Target, bacterial hypoxanthine phosphoribosyltransferase: MKRVVFDQEAIARRVAEMGQEIATAYPDDTKLLVLGLLKGSFIFLADLVRQIPRPLHVDFLVASSYGSGTVTSGEVRLLYDPEATIEGRHVILVEDIIDSGTTLNRLVPLLRERKPASLELCALLHKRVAEDLVLEPRWVGFDAPREFLVGYGLDHAEDYRHLPYIASL

Starting minibinder: GNEEKEEIREYLEGLLEEAEEVYDVAYAKYKKLYYKMPDNGGKPEDVKAAAEAKKPVRKVVAIIKAIMKALAAL

This is the structural model for those sequences.
């Protein structure tokens, strides 16, 4: 671990701001469905939803990059498919970090096929190497530096997820 | 030697910092236009503007990736 990039206080302040931004982005009578992409988003998701002062449901996704040759151009499999109905819902997909966007670009079309009323993306971190996203993030916590990041749910070989801050390796 | 590698590293890191600043400006402009597109409640003419604004973003990402590759090779 080389340095702390975003300390616990900075993260908490930004997450609180993002929760308010989300709360004001929808009509008052809109019920939100917030989907966390596990495992990395689990801490961010937990903190974020407690900062959105309006009715919402929470569910999760776990995705695999597994696929076959001719189907691999856009296919992804859900290892955990949310129990919540997607159709007709105002969905917010929560991601810990957008770096290449490969998983996101495979997942978003699958969610769109379920015909949500809306689909938006919230990411804690966004790296400058991301390009050609099929869905641009509506809310971004921080512009990430180029270093490899761990902590606050982000891992290296499952390690460091529990740190209350984000650090570079 | 090692002194030459360090001078090259500092030069490349300076270029990367400049490229990241260019990225931040270009991406902010593109994002603003992205949310003006018809699917986001915007006007049809905004589709072309967003597409044009995306081109500089793609170019600077390619530059950033090239610099990062050169740094990794040191």
């Amino acid at each position: 671990m080389k340095r702390v990039v975003f300390d616990q206080e900075a993260i908490a302040r930004r997450v609180a701001e993002m929760g308010q931004e989300i709360a004001t982005a929808y009509p008052d009578d809109t019920k939100l469905l917030v989907l966390g992409l596990l495992k990395g988003s689990f801490i961010f998701l937990a903190d974020l939803v407690r900062q959105i002062p309006r009715p919402l449901h929470v569910d999760f996704l776990v995705a695999s990059s597994y696929g076959s040759g001719t189907v691999t151009s856009g296919e992804v499999r859900l290892l955990y498919d949310p129990e919540a109905t997607i159709e007709g819902r105002h969905v917010i997909l929560v991601e810990d970090i957008i770096d290449s966007g490969t998983t996101l670009n495979r997942l978003v079309p699958l969610l769109r096929e379920r015909k949500p009323a809306s689909l938006e993306l919230c990411a804690l971190l966004h790296k400058r190497v991301a390009e050609d996203l099929v869905l641009e993030p509506r809310w971004v916590g921080f512009d990430a530096p180029r270093e490899f990041l761990v902590g606050y749910g982000l891992d290296h070989a499952e390690d460091y997820r529990h740190l209350p801050y984000i650090a570079s390796l | 030697g090692n002194e030459e590698k360090e001078e090259i590293r500092e030069y490349l890191e300076g270029l990367l910092e400049e490229a990241e600043e260019v990225y931040d400006v270009a991406y902010a402009k593109y994002k603003k236009l992205y949310y003006k597109m018809p699917d986001n409640g915007g006007k049809p003419e905004d589709v072309k503007a967003a597409a044009e604004a995306k081109k500089p973003v793609r170019k600077v990402v390619a530059i950033i990736k090239a610099i990062m590759k050169a740094l990794a090779a040191l």

All structures and binding effects here were computed rather than measured, and would need confirming by experiment.

## Design 1: positions 16 and 20

The predicted binding verdict for Leu16 to Glu with Glu20 to Trp in the binder: much worse than the starting baseline. On the binder's first helix, Leu16 had rested against target Arg146, and Glu20 against target Arg128. The variant had no reliable bound arrangement, so its contacts could not be read, and neither swap could be blamed alone.

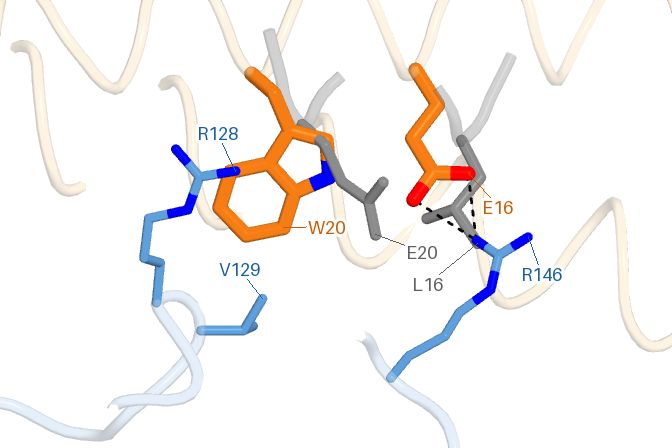
Leu16 to Glu and Glu20 to Trp, with old side chains in gray, new ones in orange, and target Arg128, Val129 and Arg146 in blue. The close-ups each come from a single predicted structure, whose polar contacts are dashed; some don't hold up in repeat predictions, and the text doesn't count them.

## Design 2: position 23

Introduced into the binder, Tyr23 to Ala severely compromised predicted affinity. The first-helix tyrosine had lain against target Arg128, and with alanine the binder could not be placed with confidence. An aromatic ring offers arginine a broad, flat surface, which a methyl group probably could not replace.

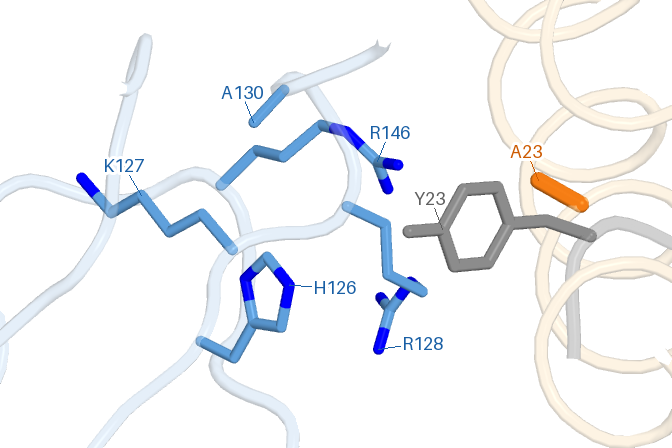
Tyr23 to Ala, with target residues including His126, Lys127 and Arg128.

## Design 3: positions 23 and 61

Compared with the baseline, the binder carrying Tyr23 to Asp and Val61 to Glu showed a large loss of predicted affinity. Tyr23 had met target Arg128, while Val61, on the second helix, had touched target Val129 and Glu131. No dependable complex emerged. Losing the ring may have been enough, though a negative charge near Glu131 could also have hurt.

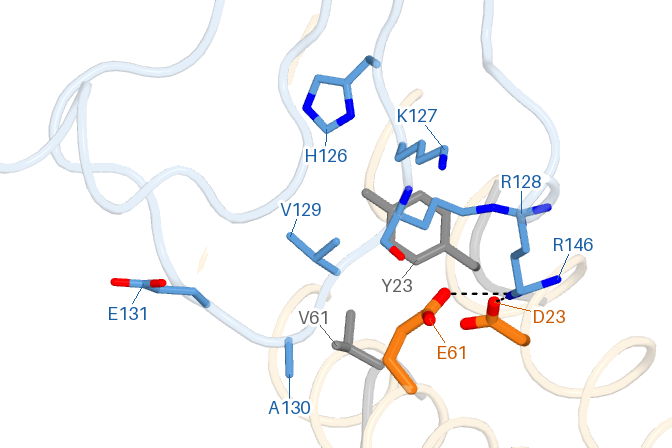
Tyr23 to Asp and Val61 to Glu, with target residues including Arg128, Val129 and Glu131.

## Design 4: position 38

Relative to the baseline, Pro38 to Lys made the modelled interaction far weaker. Pro38, at the end of the binder's first helix, had made no consistent contact with the target, and the lysine variant had no well-defined placement. The contacts did not explain the loss.

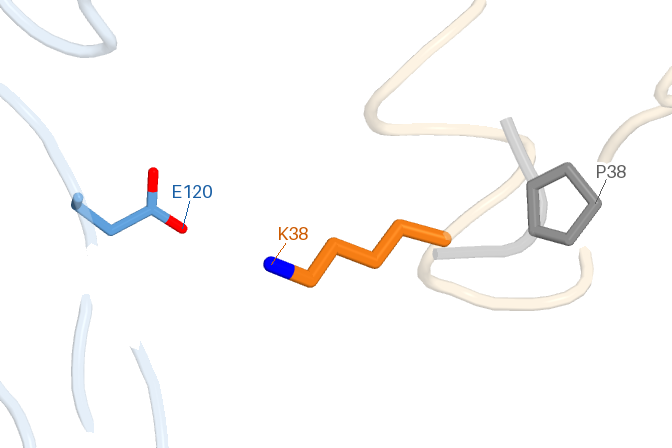
Pro38 to Lys, overlaid on the baseline pose beside target Glu120.

## Design 5: positions 20 and 35

For Glu20 to Lys with Tyr35 to Asp, the computed verdict was much poorer binding. Binder Glu20 had leaned on target Arg128, and Tyr35, late in the first helix, had hydrogen-bonded to the backbone of target Pro137 and Arg138. The new complex was too uncertain to interpret. Lysine may have repelled Arg128, or aspartate may have been too short to replace the ring.

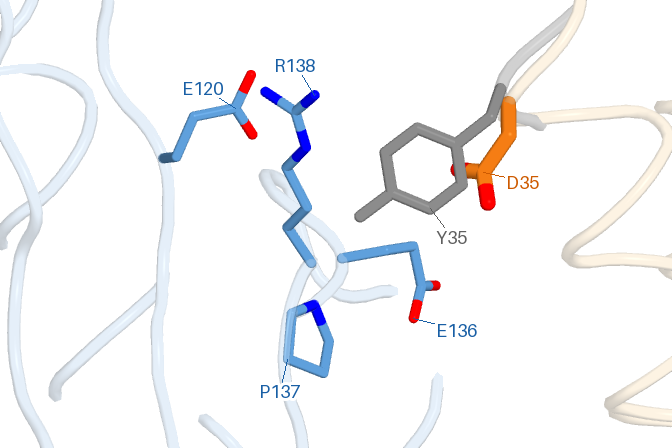
Tyr35 to Asp, overlaid on the baseline pose with target Glu120, Glu136, Pro137 and Arg138.

## Design 6: position 16

Introduced into the binder, Leu16 to Thr left predicted affinity about the same. Leucine had sat against target Arg146, whereas the smaller threonine only grazed it, suggesting that this contact contributed little here. The swap was not kept.

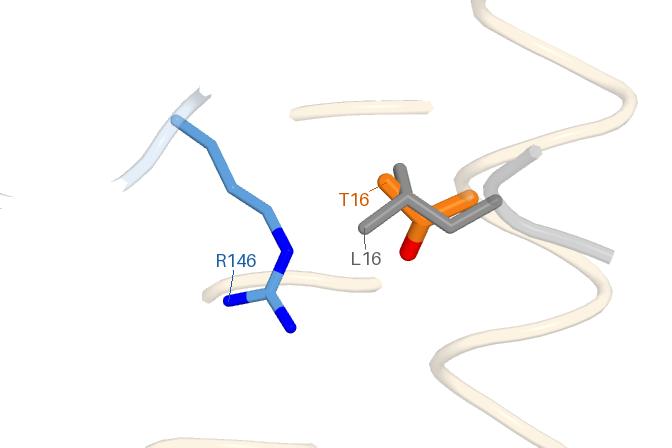
Leu16 to Thr beside target Arg146.

## Design 7: position 27

In comparison to the baseline, the binder with Tyr27 to Thr showed a steep drop in expected affinity. This first-helix tyrosine had both pressed against and hydrogen-bonded to target His126 and Glu136. Threonine gave no trustworthy pose; it retains a hydroxyl but probably lacked the ring's reach and surface. The starting design remained the baseline.

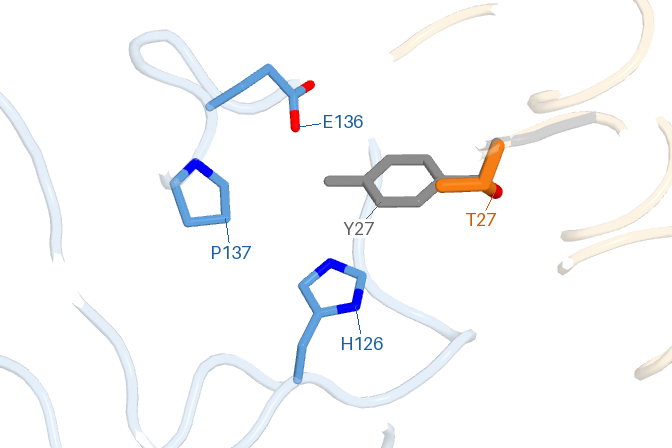
Tyr27 to Thr, overlaid on the baseline pose with target His126, Glu136 and Pro137.

## Design 8: positions 23 and 35

Relative to the baseline, Tyr23 to Trp with Tyr35 to Phe made the predicted interaction stronger. Trp23 kept the contact with target Arg128, added a hydrogen bond to its backbone and reached target His126. Phe35, lacking a hydroxyl, gave up the hydrogen bonds to the backbone of target Pro137 and Arg138, and instead lay against those residues and Glu136.

Elsewhere, binder Met68 met target Arg146, and binder Asp39 came near the like-charged target Glu120. Binder Tyr27 lost its hydrogen bond to His126, and binder Val61 its contact with target Glu131. Broader aromatic packing plausibly outweighed these costs, though neither swap was tested alone. Both entered the new baseline.

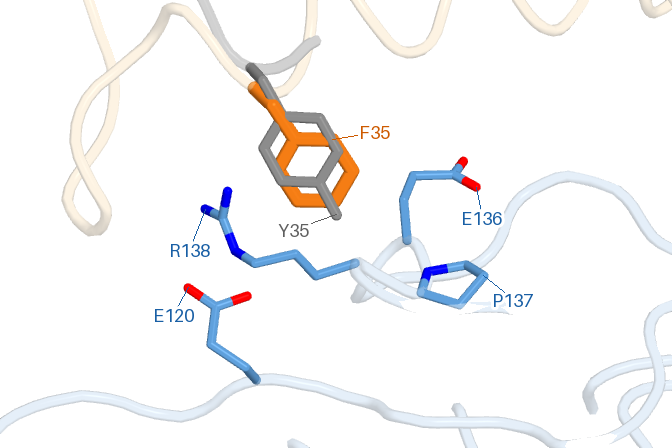
Tyr35 to Phe with target Glu120, Glu136, Pro137 and Arg138.

## Design 9: positions 16 and 27

The predicted verdict on Leu16 to Glu with Tyr27 to Ala: binding worsened greatly. Binder Leu16 had touched target Arg146, while Tyr27 had rested on target His126 and hydrogen-bonded to Glu136. The variant found no convincing position on the target. Given design 7, removing the tyrosine could have sufficed, leaving the effect of Glu16 unknown.

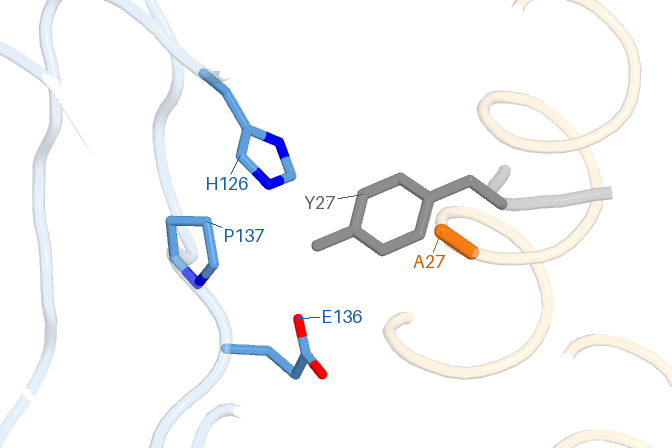
Tyr27 to Ala, overlaid on the baseline pose with target His126, Glu136 and Pro137.

## Design 10: position 16

Placed in the binder alone, Leu16 to Met sharply reduced computed affinity. Leucine had contacted target Arg146, and with methionine the binding geometry was unresolved. Both side chains are hydrophobic and similar in size, and the contacts offered no reason for so large a loss. The baseline kept leucine.

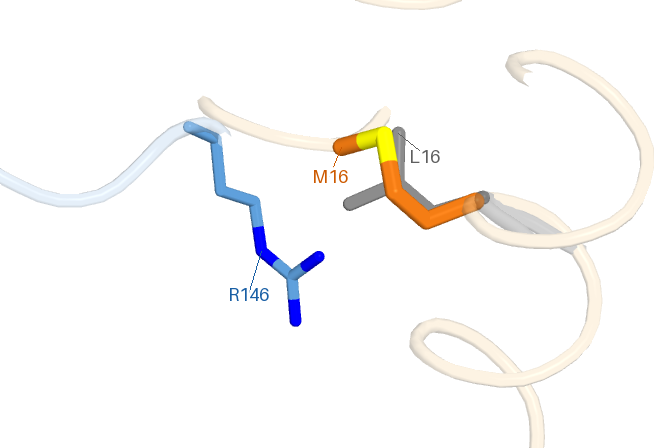
Leu16 to Met, overlaid on the baseline pose beside target Arg146.

## Design 11: position 38

Compared with the baseline from design 8, the binder carrying Pro38 to Lys showed a gain in predicted affinity. Where proline had no lasting partner, lysine formed a salt bridge with target Glu120, although it also sat near the positive target Arg138. The pose shifted: binder Glu20 moved from target Arg128 to Arg146, and binder Trp23 from target His126 to Glu131. Binder Asp24 gained a salt bridge with Arg146, which Leu16 no longer touched.

The same swap had fared badly in design 4, so its value apparently depended on Trp23, Phe35 or both being present. Lys38 was carried forward.

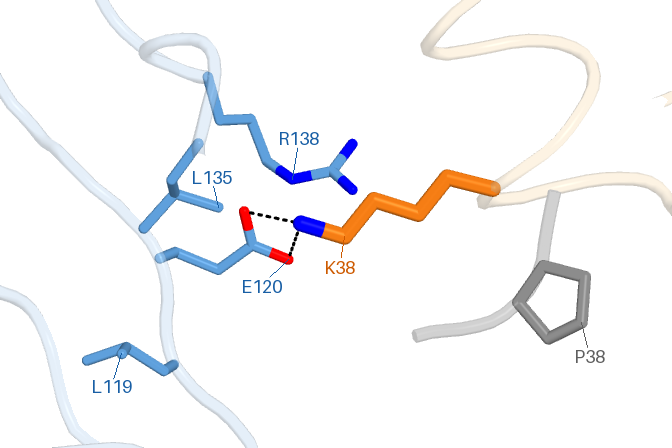
Pro38 to Lys with target Leu119, Glu120, Leu135 and Arg138.

## Design 12: positions 25 and 38

Against the new baseline, Val25 to Lys with Lys38 to Val made the modelled interaction much weaker, with no reliable placement. Valine could not supply Lys38's salt bridge to target Glu120. Binder Val25 had no regular target contact, but a charge there might have disturbed the binder's own helix packing. The two effects could not be separated.

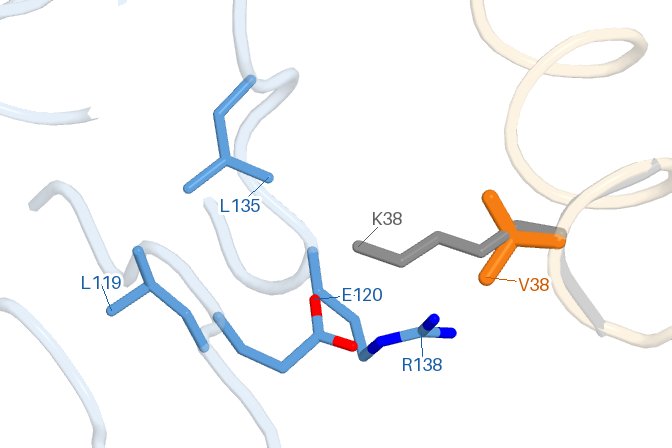
Lys38 to Val, overlaid on the baseline pose with target Leu119, Glu120, Leu135 and Arg138.

## Design 13: position 27

For Tyr27 to Arg, the verdict was far worse predicted binding. Tyrosine had fitted against target His126, Arg128 and Glu136, with a hydrogen bond to Glu136. Arginine hydrogen-bonded to His126 and formed a salt bridge with Glu136. Binder Lys38 also gained a hydrogen bond to the backbone of target Leu119, and binder Arg58 a salt bridge with target Glu131.

However, binder Glu20 and Asp24 lost their interactions with target Arg146, and binder Tyr30 its hydrogen bond to Glu136. The new polar pairings seemingly could not make up for these losses and the missing ring.

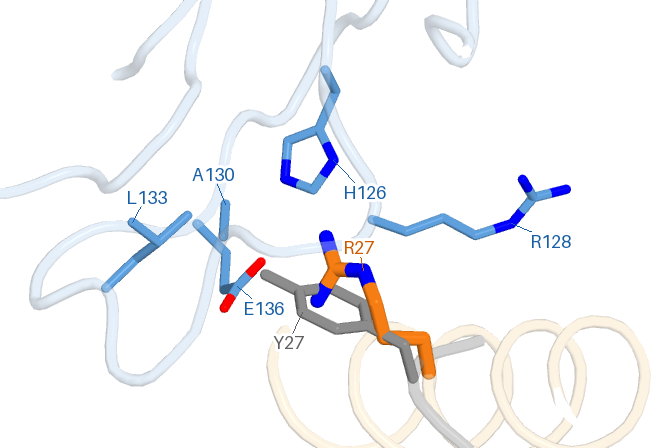
Tyr27 to Arg, with target residues including His126, Arg128 and Glu136.

## Design 14: positions 27 and 31

Introduced together, Tyr27 to Val and Lys31 to Gln heavily compromised expected affinity. Binder Tyr27 had sat among target His126, Arg128 and Glu136, while Lys31 had touched target Pro137 and hydrogen-bonded to its backbone. The binder now docked differently, with Val27 against target Val62, and Gln31 against target Ser64 and Leu79 while hydrogen-bonding to Ser65. This probably reflected a lost hold on the original site. Design 11 stayed the baseline.

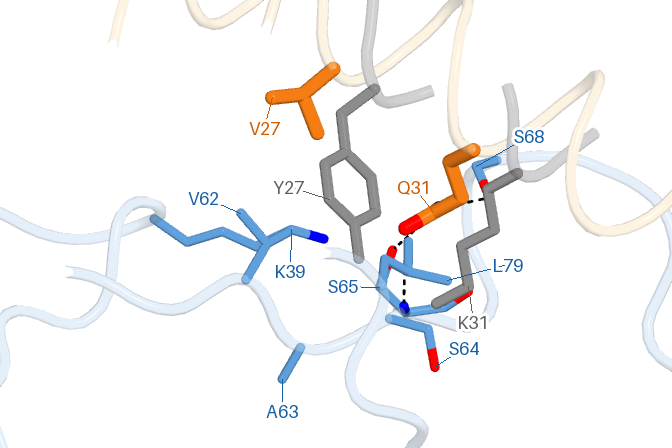
Tyr27 to Val and Lys31 to Gln, with the old binder overlaid on the new pose near target Val62, Ser64, Ser65 and Leu79.

## Design 15: positions 16 and 58

In comparison to the baseline, the binder carrying Leu16 to Met and Arg58 to Phe gained predicted affinity. Leu16 had lacked a stable contact, whereas Met16 reached target Arg146. On the second helix, Arg58 had touched target Val129 and Glu131 while lying near the like-charged Arg146; Phe58 settled against target Glu131 and Asp132.

The pose shifted again. Binder Glu13 gained a salt bridge with Arg146 as Asp24 lost its own, Glu20 returned from Arg146 to target Arg128, and Trp23 from Glu131 to target His126. Relief of charge repulsion may have helped, but Phe58 was never tested alone, and Met16 had fared badly on an earlier baseline. Both swaps were kept.

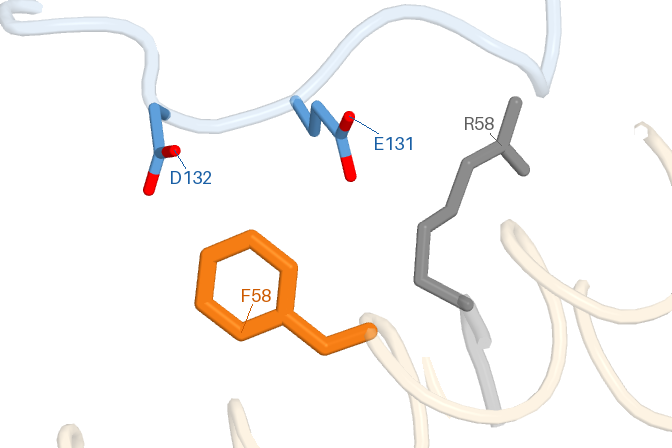
Arg58 to Phe, with the old binder overlaid on the new pose beside target Glu131 and Asp132.

## What the predictions favor

Design 15 was the best overall, with far better predicted binding than the start, and carried Met16, Trp23, Phe35, Lys38 and Phe58.

Final sequence: GNEEKEEIREYLEGLMEEAEEVWDVAYAKYKKLYFKMKDNGGKPEDVKAAAEAKKPVFKVVAIIKAIMKALAAL

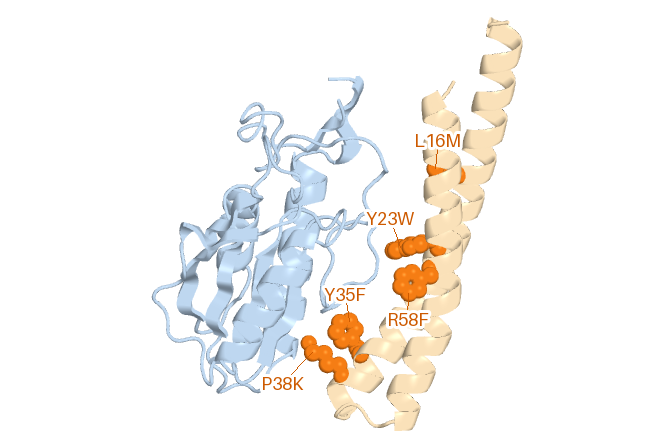
The whole final complex, with the target pale blue, the binder pale orange and side chains that differ from the start as orange spheres.

The predictions favored aromatic side chains along the binder's first helix: Trp23 against target His126 and Arg128, Tyr27 at His126 and Glu136, and Phe35 across Glu136 to Arg138. Binder Tyr30, Lys31 and Tyr34 added hydrogen bonds to Glu136 and the nearby backbone. On the second helix, Phe58, Val61, Ile64 and Met68 supplied hydrophobic contact.

Complementary charges surrounded this core, pairing binder Glu13, Asp24 and Asp39 with target Arg146, Arg128 and Arg138, and binder Lys38, Lys54 and Lys65 with target Glu120, Asp132 and Glu131, respectively. Of these, only position 38 was varied.

The predictions disfavored every design that removed the ring at 23, 27 or 35, even when the replacement made a salt bridge. Lys38 and Met16 each appeared in both a better and a much worse design, so they were favored only in the right sequence context.